Designing a minibinder against a clostridial HTH LytTR-type domain

The target is an HTH LytTR-type domain-containing protein from Clostridia, and the sequence used here may be just one domain of it. Its binding site spans several strands and adjoining loops, where aromatic and aliphatic side chains lie among charged ones.

Target sequence: MKLIVNQDLQIPETEITIRCACMDSRLERLINQIRQYAFSLTGYQEDKEYQLPLDQIFFMDTVDGKTFLYLEKEVYTCRDTLTSLEERLSRTSFTRISKSCLVNTSFLKSVRPLYNHRLEAILQNGEKLIITRNYIEPLKEKLKGANL

Starting binder, a helical design of 79 residues: NNERAKSNLKARMYRIIRRVKELAGMIKDPDLRRSIEAKLKEFTSLANRDGADAAEFEKILMELMELLAFAERQIEREQ

Co-folded model of the target and the binder:
């Protein structure tokens, strides 16, 4: 793999160009991570607004109609629905793992089976999340070529 | 700071609440499932109260951790 970096003070915004003969799953995962770096979400904590880099968010869930964004150690509320977030983040490392949870697969440490057609995801910060039956195959597709 | 410490306690409570809710949905015994869900609803209500101090949150967190351990043991028994 060859990396070329050109600085040009006249360009109006940073460009990332990927030239490849074949789009494989490892390259797709790199592209998804690049998209996460470029995005942020608005989160709220104690009536204060924060811009949260997407690549710092470990997972998101919905509890009693409220959406929460989980960073390594901190949590924020979010005014978007989980469905809206899933759609907006479809070309990132985020994927749905249950009716109530989106996970950032960039932070996935390991997965183990549970009974009743479920898996348990363990994240890099030690967080444990349940992957329900209908979301196992989509998660496997997202993880193609990952070193897990 | 005290605001971040309180926010971190809330974060831990919400994560435990979500995990207990998920485990309760896997419990086969309907009476135990309903008992866990009722306690979870009570603790969720307390966790959402404005004006609670850190000591109150720590007490709620301890109760939630005990409920989580109970739910995990029940899942293991039912396997």
């Amino acid at each position: 793999m060859k990396l070329i970096v050109n600085q040009d003070l006249q360009i109006p915004e940073t460009e990332i160009t990927i030239r490849c003969a074949c789009m494989d799953s490892r390259l797709e995962r790199l592209i998804n991570q690049i998209r996460q770096y470029a995005f942020s979400l608005t989160g709220y904590q104690e009536d204060k607004e924060y811009q949260l880099p997407l690549d710092q968010i470990f997972f998101m869930d919905t509890v009693d109609g409220k959406t929460f964004l989980y960073l390594e150690k901190e949590v924020y509320t979010c005014r978007d629905t989980l469905t809206s977030l899933e759609e907006r983040l479809s070309r990132t490392s985020f994927t749905r793992i249950s009716k109530s949870c989106l996970v950032n697969t960039s932070f996935l440490k390991s997965v183990r089976p549970l009974y009743n057609h479920r898996l348990e995801a363990i994240l890099q910060n030690g967080e444990k999340l349940i992957i329900t039956r209908n979301y196992i195959e989509p998660l496997k597709e997202k993880l193609k070529g990952a070193n897990l | 700071n005290n605001e971040r410490a309180k926010s971190n306690l809330k974060a831990r409570m919400y994560r435990i609440i979500r995990r207990v809710k998920e485990l309760a949905g896997m419990i086969k015994d309907p009476d135990l499932r309903r008992s866990i869900e009722a306690k979870l609803k009570e603790f969720t209500s307390l966790a959402n109260r404005d004006g609670a101090d850190a000591a109150e949150f720590e007490k709620i967190l301890m109760e939630l951790m005990e409920l989580l351990a109970f739910a995990e043991r029940q899942i293991e028994r039912e396997q």

At the start, the binder's first helix supplies most of the contacts, reaching from target Gln45 and Glu74 past Phe59 and Tyr70 to Ile130. Binder residues near the end of that helix and at the C-terminus gather around target Tyr115. Every structure and outcome below is computed, resting on a prediction model and its interface score, with no experimental confirmation. Each mutant is made from the current lead, the best design so far, and compared with it.

1. What happens on changing serine 7 to glutamine in the binder's first helix? Result: the mutant ranks worse. Ser7 forms a hydrogen bond with target Gln45, whereas the Gln7 binder cannot be placed reliably. Glutamine can also form hydrogen bonds, but it may be too long for this spot.

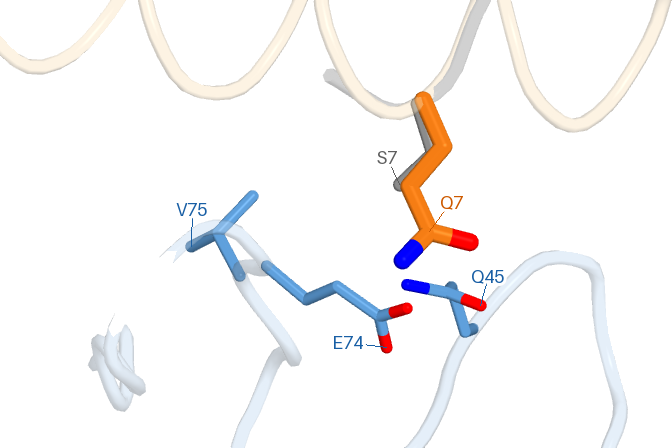
Serine 7 (gray) to glutamine (orange), overlaid on the earlier design's pose, with target Gln45, Glu74 and Val75 in blue. In every panel, a dashed line is a polar contact in that particular model; some don't hold up in repeat predictions, and the text doesn't count them.

2. Does it matter if the binder's last residue is shortened, glutamine 79 to asparagine? Result: the ranking is essentially unchanged, and the starting design remains the current lead. Either amide rests against target Tyr115, although the mutant loses the hydrogen bond between that tyrosine and the backbone of binder Met26.

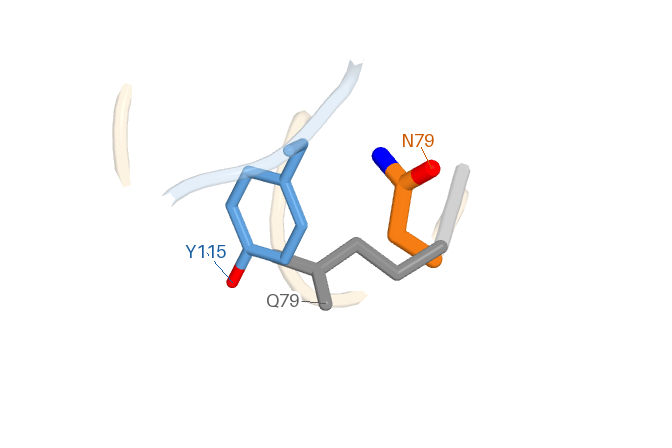
Glutamine 79 to asparagine, beside target Tyr115.

3. In the second helix, what follows from changing leucine 40 to valine? Result: predicted binding is weaker. Leu40 has no consistent contact with the target, yet the mutant's placement becomes uncertain. The contacts do not explain this, though a smaller, beta-branched residue may support the binder's own helical fold less well.

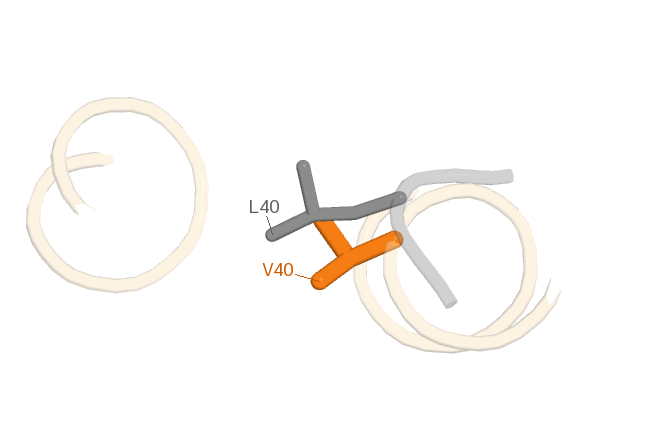
Leucine 40 to valine, with no target residue near enough to draw.

4. How does the third helix respond to an exchange of isomers, isoleucine 75 to leucine? Result: this mutant is inferior by the score. Ile75 lies against target Tyr115, and with leucine the model finds no convincing arrangement of the complex. Size and hydrophobicity hardly differ, so the position of the branch probably matters.

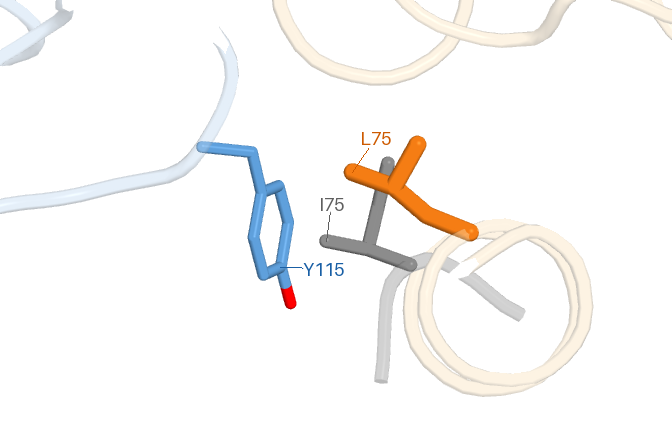
Isoleucine 75 to leucine, next to target Tyr115.

5. What is the effect of changing glutamate 22 to asparagine in the first helix? Result: the modelled interface deteriorates. Glu22 leans on target Ile130, while the mutant has no dependable binding mode. Asparagine is both shorter and uncharged, and either difference could be responsible.

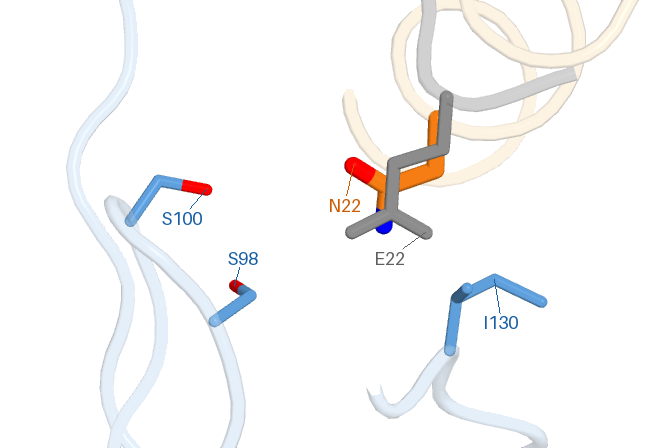
Glutamate 22 to asparagine, with target Ser98, Ser100 and Ile130.

6. At the end of the first helix, what comes of changing methionine 26 to isoleucine? Result: the mutant ranks better and becomes the current lead. Met26 touches target Tyr115 and Arg118. Ile26 keeps the Arg118 contact and its backbone hydrogen bond to Tyr115, but its packing moves from that tyrosine to target Ile130, plausibly a good partner for a compact aliphatic side chain. Elsewhere, binder Glu22 gains a hydrogen bond to the Ile130 backbone, and binder Ile75 leaves Tyr115. Binder Arg15 trades its packing against target Phe59 and Glu127 for contact with Val75 and a hydrogen bond to the Leu71 backbone.

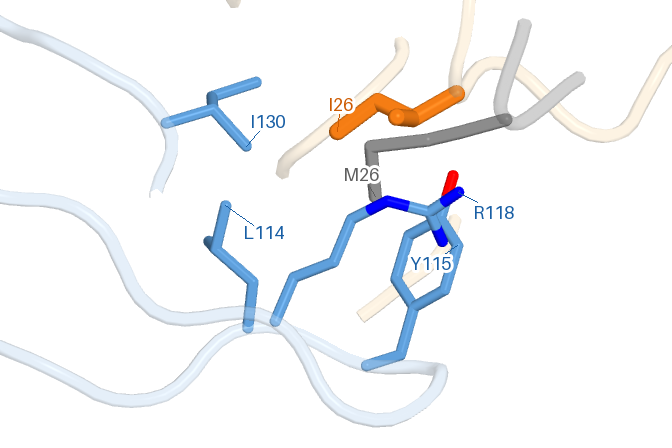
Methionine 26 to isoleucine, among target Leu114, Tyr115, Arg118 and Ile130.

7. With Ile26 in the binder, how does serine 7 to glutamine fare? Result: it ranks far worse. Ser7 now only grazes target Gln45, yet glutamine again leaves the complex poorly defined. This suggests that serine's small size counts for more than its hydrogen bond.

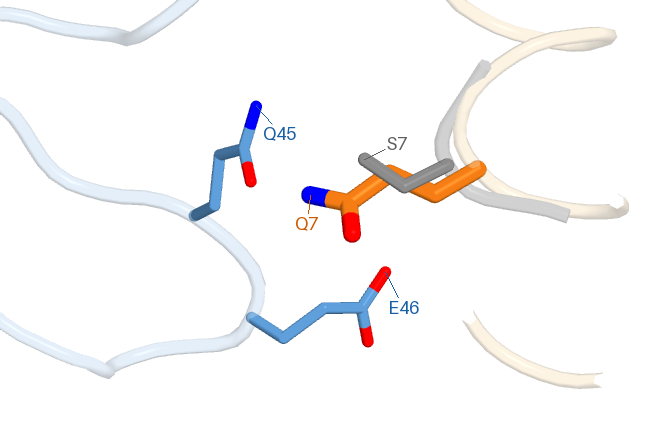
Serine 7 to glutamine, near target Gln45 and Glu46.

8. What about serine 7 to threonine, which keeps the hydroxyl? Result: predicted binding is weaker. Thr7 brushes target Gln45 as lightly as serine does. Farther along, binder Arg15 regains packing against target Glu127, while binder Glu22 loses its hydrogen bond to the target Ile130 backbone. The extra methyl group may subtly alter how the helix sits.

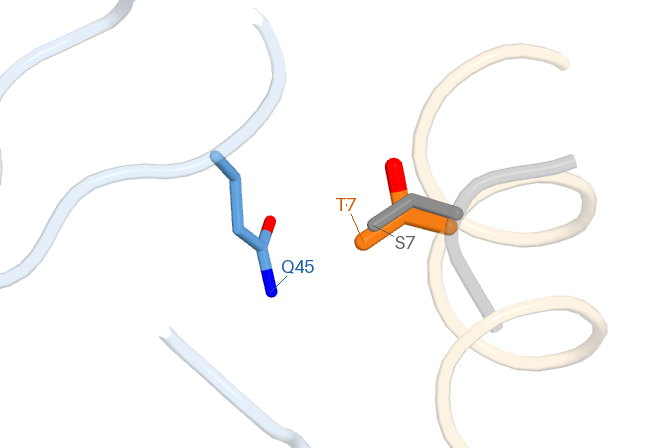
Serine 7 to threonine, beside target Gln45.

9. What does glutamine 79 to asparagine do in the current lead? Result: this time the mutant is inferior by the score. Both residues lie against target Leu114 and Tyr115 and form a hydrogen bond with the Tyr115 backbone, so the contacts leave the difference unexplained. A replacement that is neutral in one design can be costly in a close relative.

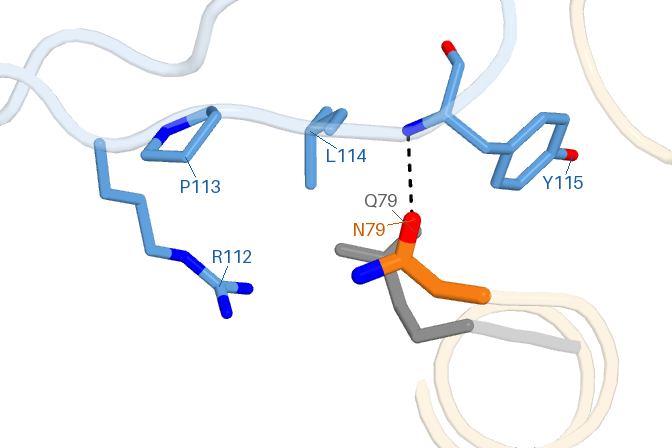
Glutamine 79 to asparagine, with target Arg112, Pro113, Leu114 and Tyr115.

10. Midway along the first helix, what happens on changing arginine 15 to phenylalanine? Result: the modelled interface improves, and Phe15 joins Ile26 in the current lead. Arg15 lies against target Tyr70, Lys73 and Val75, forms a salt bridge with Glu127, and donates hydrogen bonds to the backbone of Leu71, Glu72 and Glu74. Phe15 gives up those polar bonds, retains the packing and extends it to target Phe59 and Glu127. A ring probably suits this partly aromatic patch and avoids the cost of stripping water from a charge. Binder Glu3 also ceases to sit near the like charge of target Glu46, while binder Ala11 loses touch with target Val75.

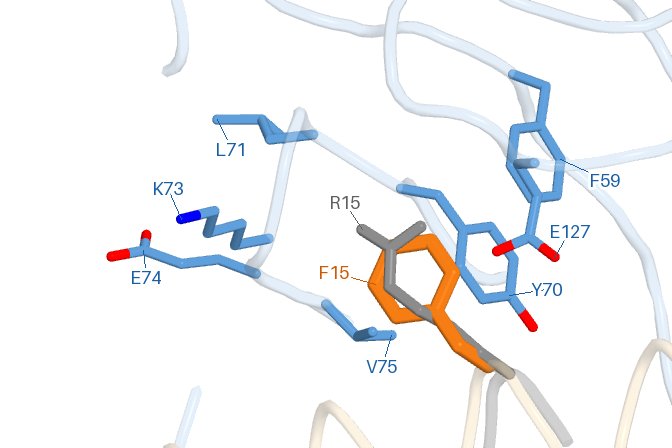
Arginine 15 to phenylalanine, among target residues including Phe59, Tyr70, Lys73, Val75 and Glu127.

11. One helical turn along, what follows from changing arginine 18 to isoleucine? Result: predicted binding is far weaker. Arg18 contacts target Phe59, Asp61 and Tyr70, pairs its charge with Glu127 and forms a hydrogen bond with the Lys128 backbone. The mutant yields no trustworthy complex, presumably because isoleucine has neither the reach nor the polar groups for that role.

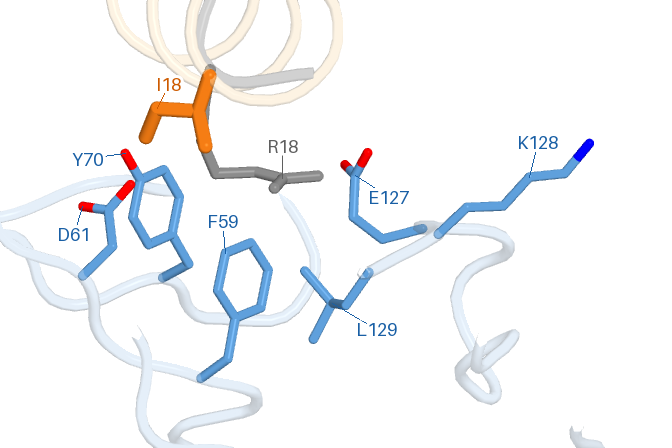
Arginine 18 to isoleucine, overlaid on the earlier design's pose, with target Phe59, Asp61, Tyr70, Glu127 and Lys128.

12. How does the C-terminus respond to changing glutamine 79 to tyrosine? Result: the mutant ranks far worse. Gln79 touches target Leu114 and bonds to the Tyr115 backbone, but with Tyr79 the binder's position is uncertain. The bulky ring may be unable to fit where the amide does.

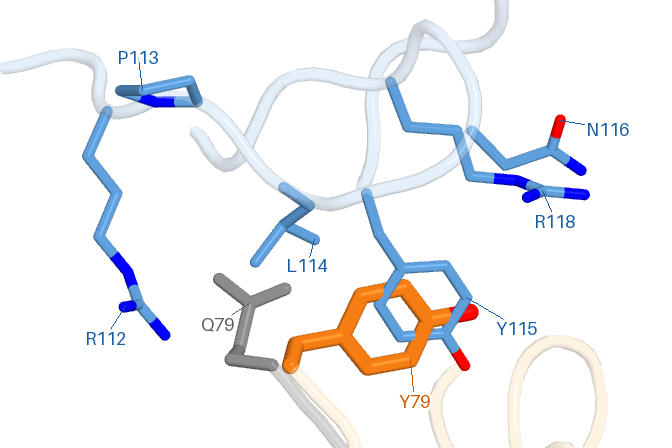
Glutamine 79 to tyrosine, overlaid on the earlier design's pose, near target Arg112, Leu114, Tyr115 and Arg118.

13. In the loop after the first helix, what comes of changing isoleucine 27 to tyrosine? Result: the modelled interface deteriorates sharply. Ile27 makes only glancing contact with target Tyr115, too little to explain why the mutant cannot be placed with confidence. Tyrosine might disturb the binder's own packing around the loop.

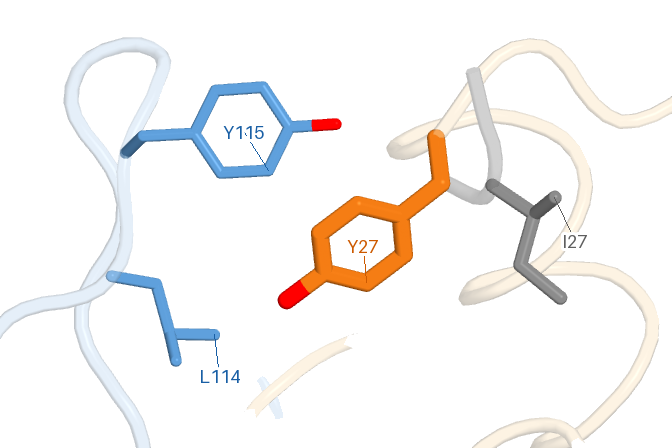
Isoleucine 27 to tyrosine, near target Leu114 and Tyr115.

14. What does a charge reversal, glutamate 22 to lysine, do in the first helix? Result: predicted binding is much weaker. Glu22 rests against target Leu129 and Ile130 and forms a hydrogen bond with the Ile130 backbone, whereas no reliable arrangement emerges for Lys22. A lysine side chain cannot accept a hydrogen bond. Taken with the asparagine mutant, this suggests a preference for an acceptor with glutamate's reach and charge.

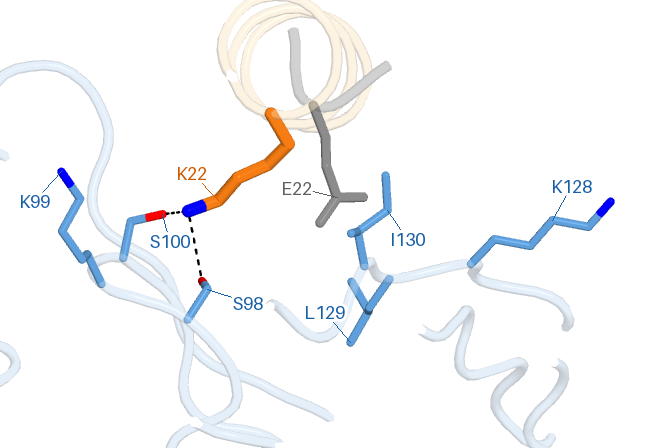
Glutamate 22 to lysine, with target residues including Lys99, Lys128, Leu129 and Ile130.

15. At the end of the third helix, what is the effect of changing glutamate 78 to glutamine? Result: the mutant is far inferior by the score. Glu78 forms a hydrogen bond with target Tyr115, which Gln78 scarcely reaches. The binder shifts, bringing its Glu3, Arg4 and Ala11 into contact with target Glu46, Gln45 and Phe68, respectively, while its Phe15 loses target Lys73, Val75 and Glu127. The carboxylate may therefore help to orient the whole binder.

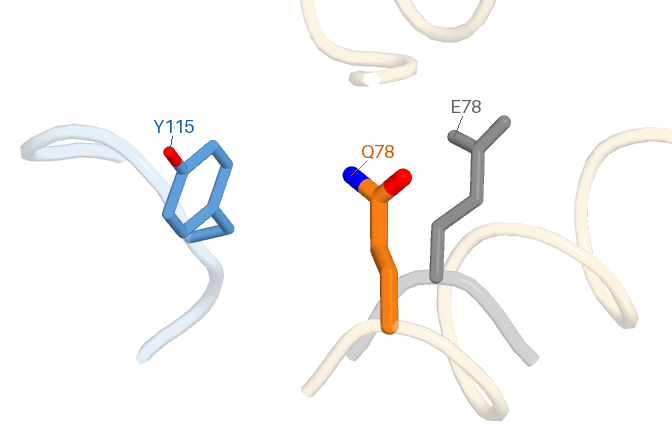
Glutamate 78 to glutamine, beside target Tyr115.

16. What does a charge reversal, lysine 28 to glutamate, do in the loop after the first helix? Result: predicted binding is stronger, and the replacement is kept. Both side chains lie against target Tyr115. The only new contact puts binder Glu72 near the like charge of target Glu120, which does not explain the gain. Longer-range attraction to target Arg112 and Arg118 is one possibility.

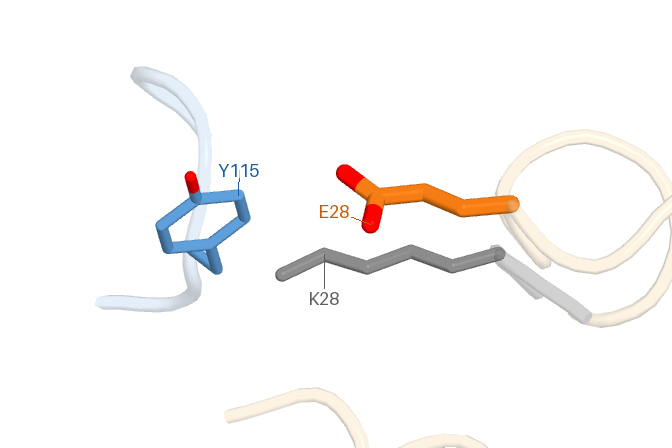
Lysine 28 to glutamate, next to target Tyr115.

The best design overall combines methionine 26 to isoleucine, arginine 15 to phenylalanine and lysine 28 to glutamate. It ranks far better than the starting binder, and its interface is predicted with confidence.

Final binder: NNERAKSNLKARMYFIIRRVKELAGIIEDPDLRRSIEAKLKEFTSLANRDGADAAEFEKILMELMELLAFAERQIEREQ

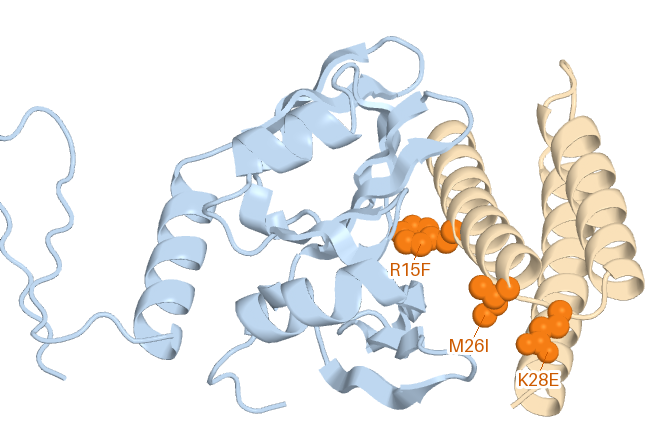
The whole final complex, with the target in pale blue, the binder in pale orange and the side chains that differ from the start as orange spheres.

For this target, the predictions favor a first helix that combines hydrophobic packing with well-placed charges. Binder position 15 suits an aromatic ring against target Phe59, Tyr70 and Val75, and position 26 suits a branched aliphatic residue against target Arg118 and Ile130. Between them, the model prefers arginine at 18, paired with target Glu127, and glutamate at 22, bonded to the target Ile130 backbone. Binder Lys10 and Arg19 add salt bridges to target Glu46 and Glu120, and binder Tyr14 meets target Val75, although no mutant tests these positions.

Around target Leu114 and Tyr115, the predictions favor binder glutamates at 28 and 78 and glutamine at 79, with the untested binder Glu76 pairing with target Arg112. Within the binder, they argue against enlarging Ser7, putting tyrosine at 27 or 79, shortening Gln79, or giving up the charged residues at 18, 22 and 78. They also favor keeping binder Leu40 and Ile75, where even conservative replacements rank worse in the starting design.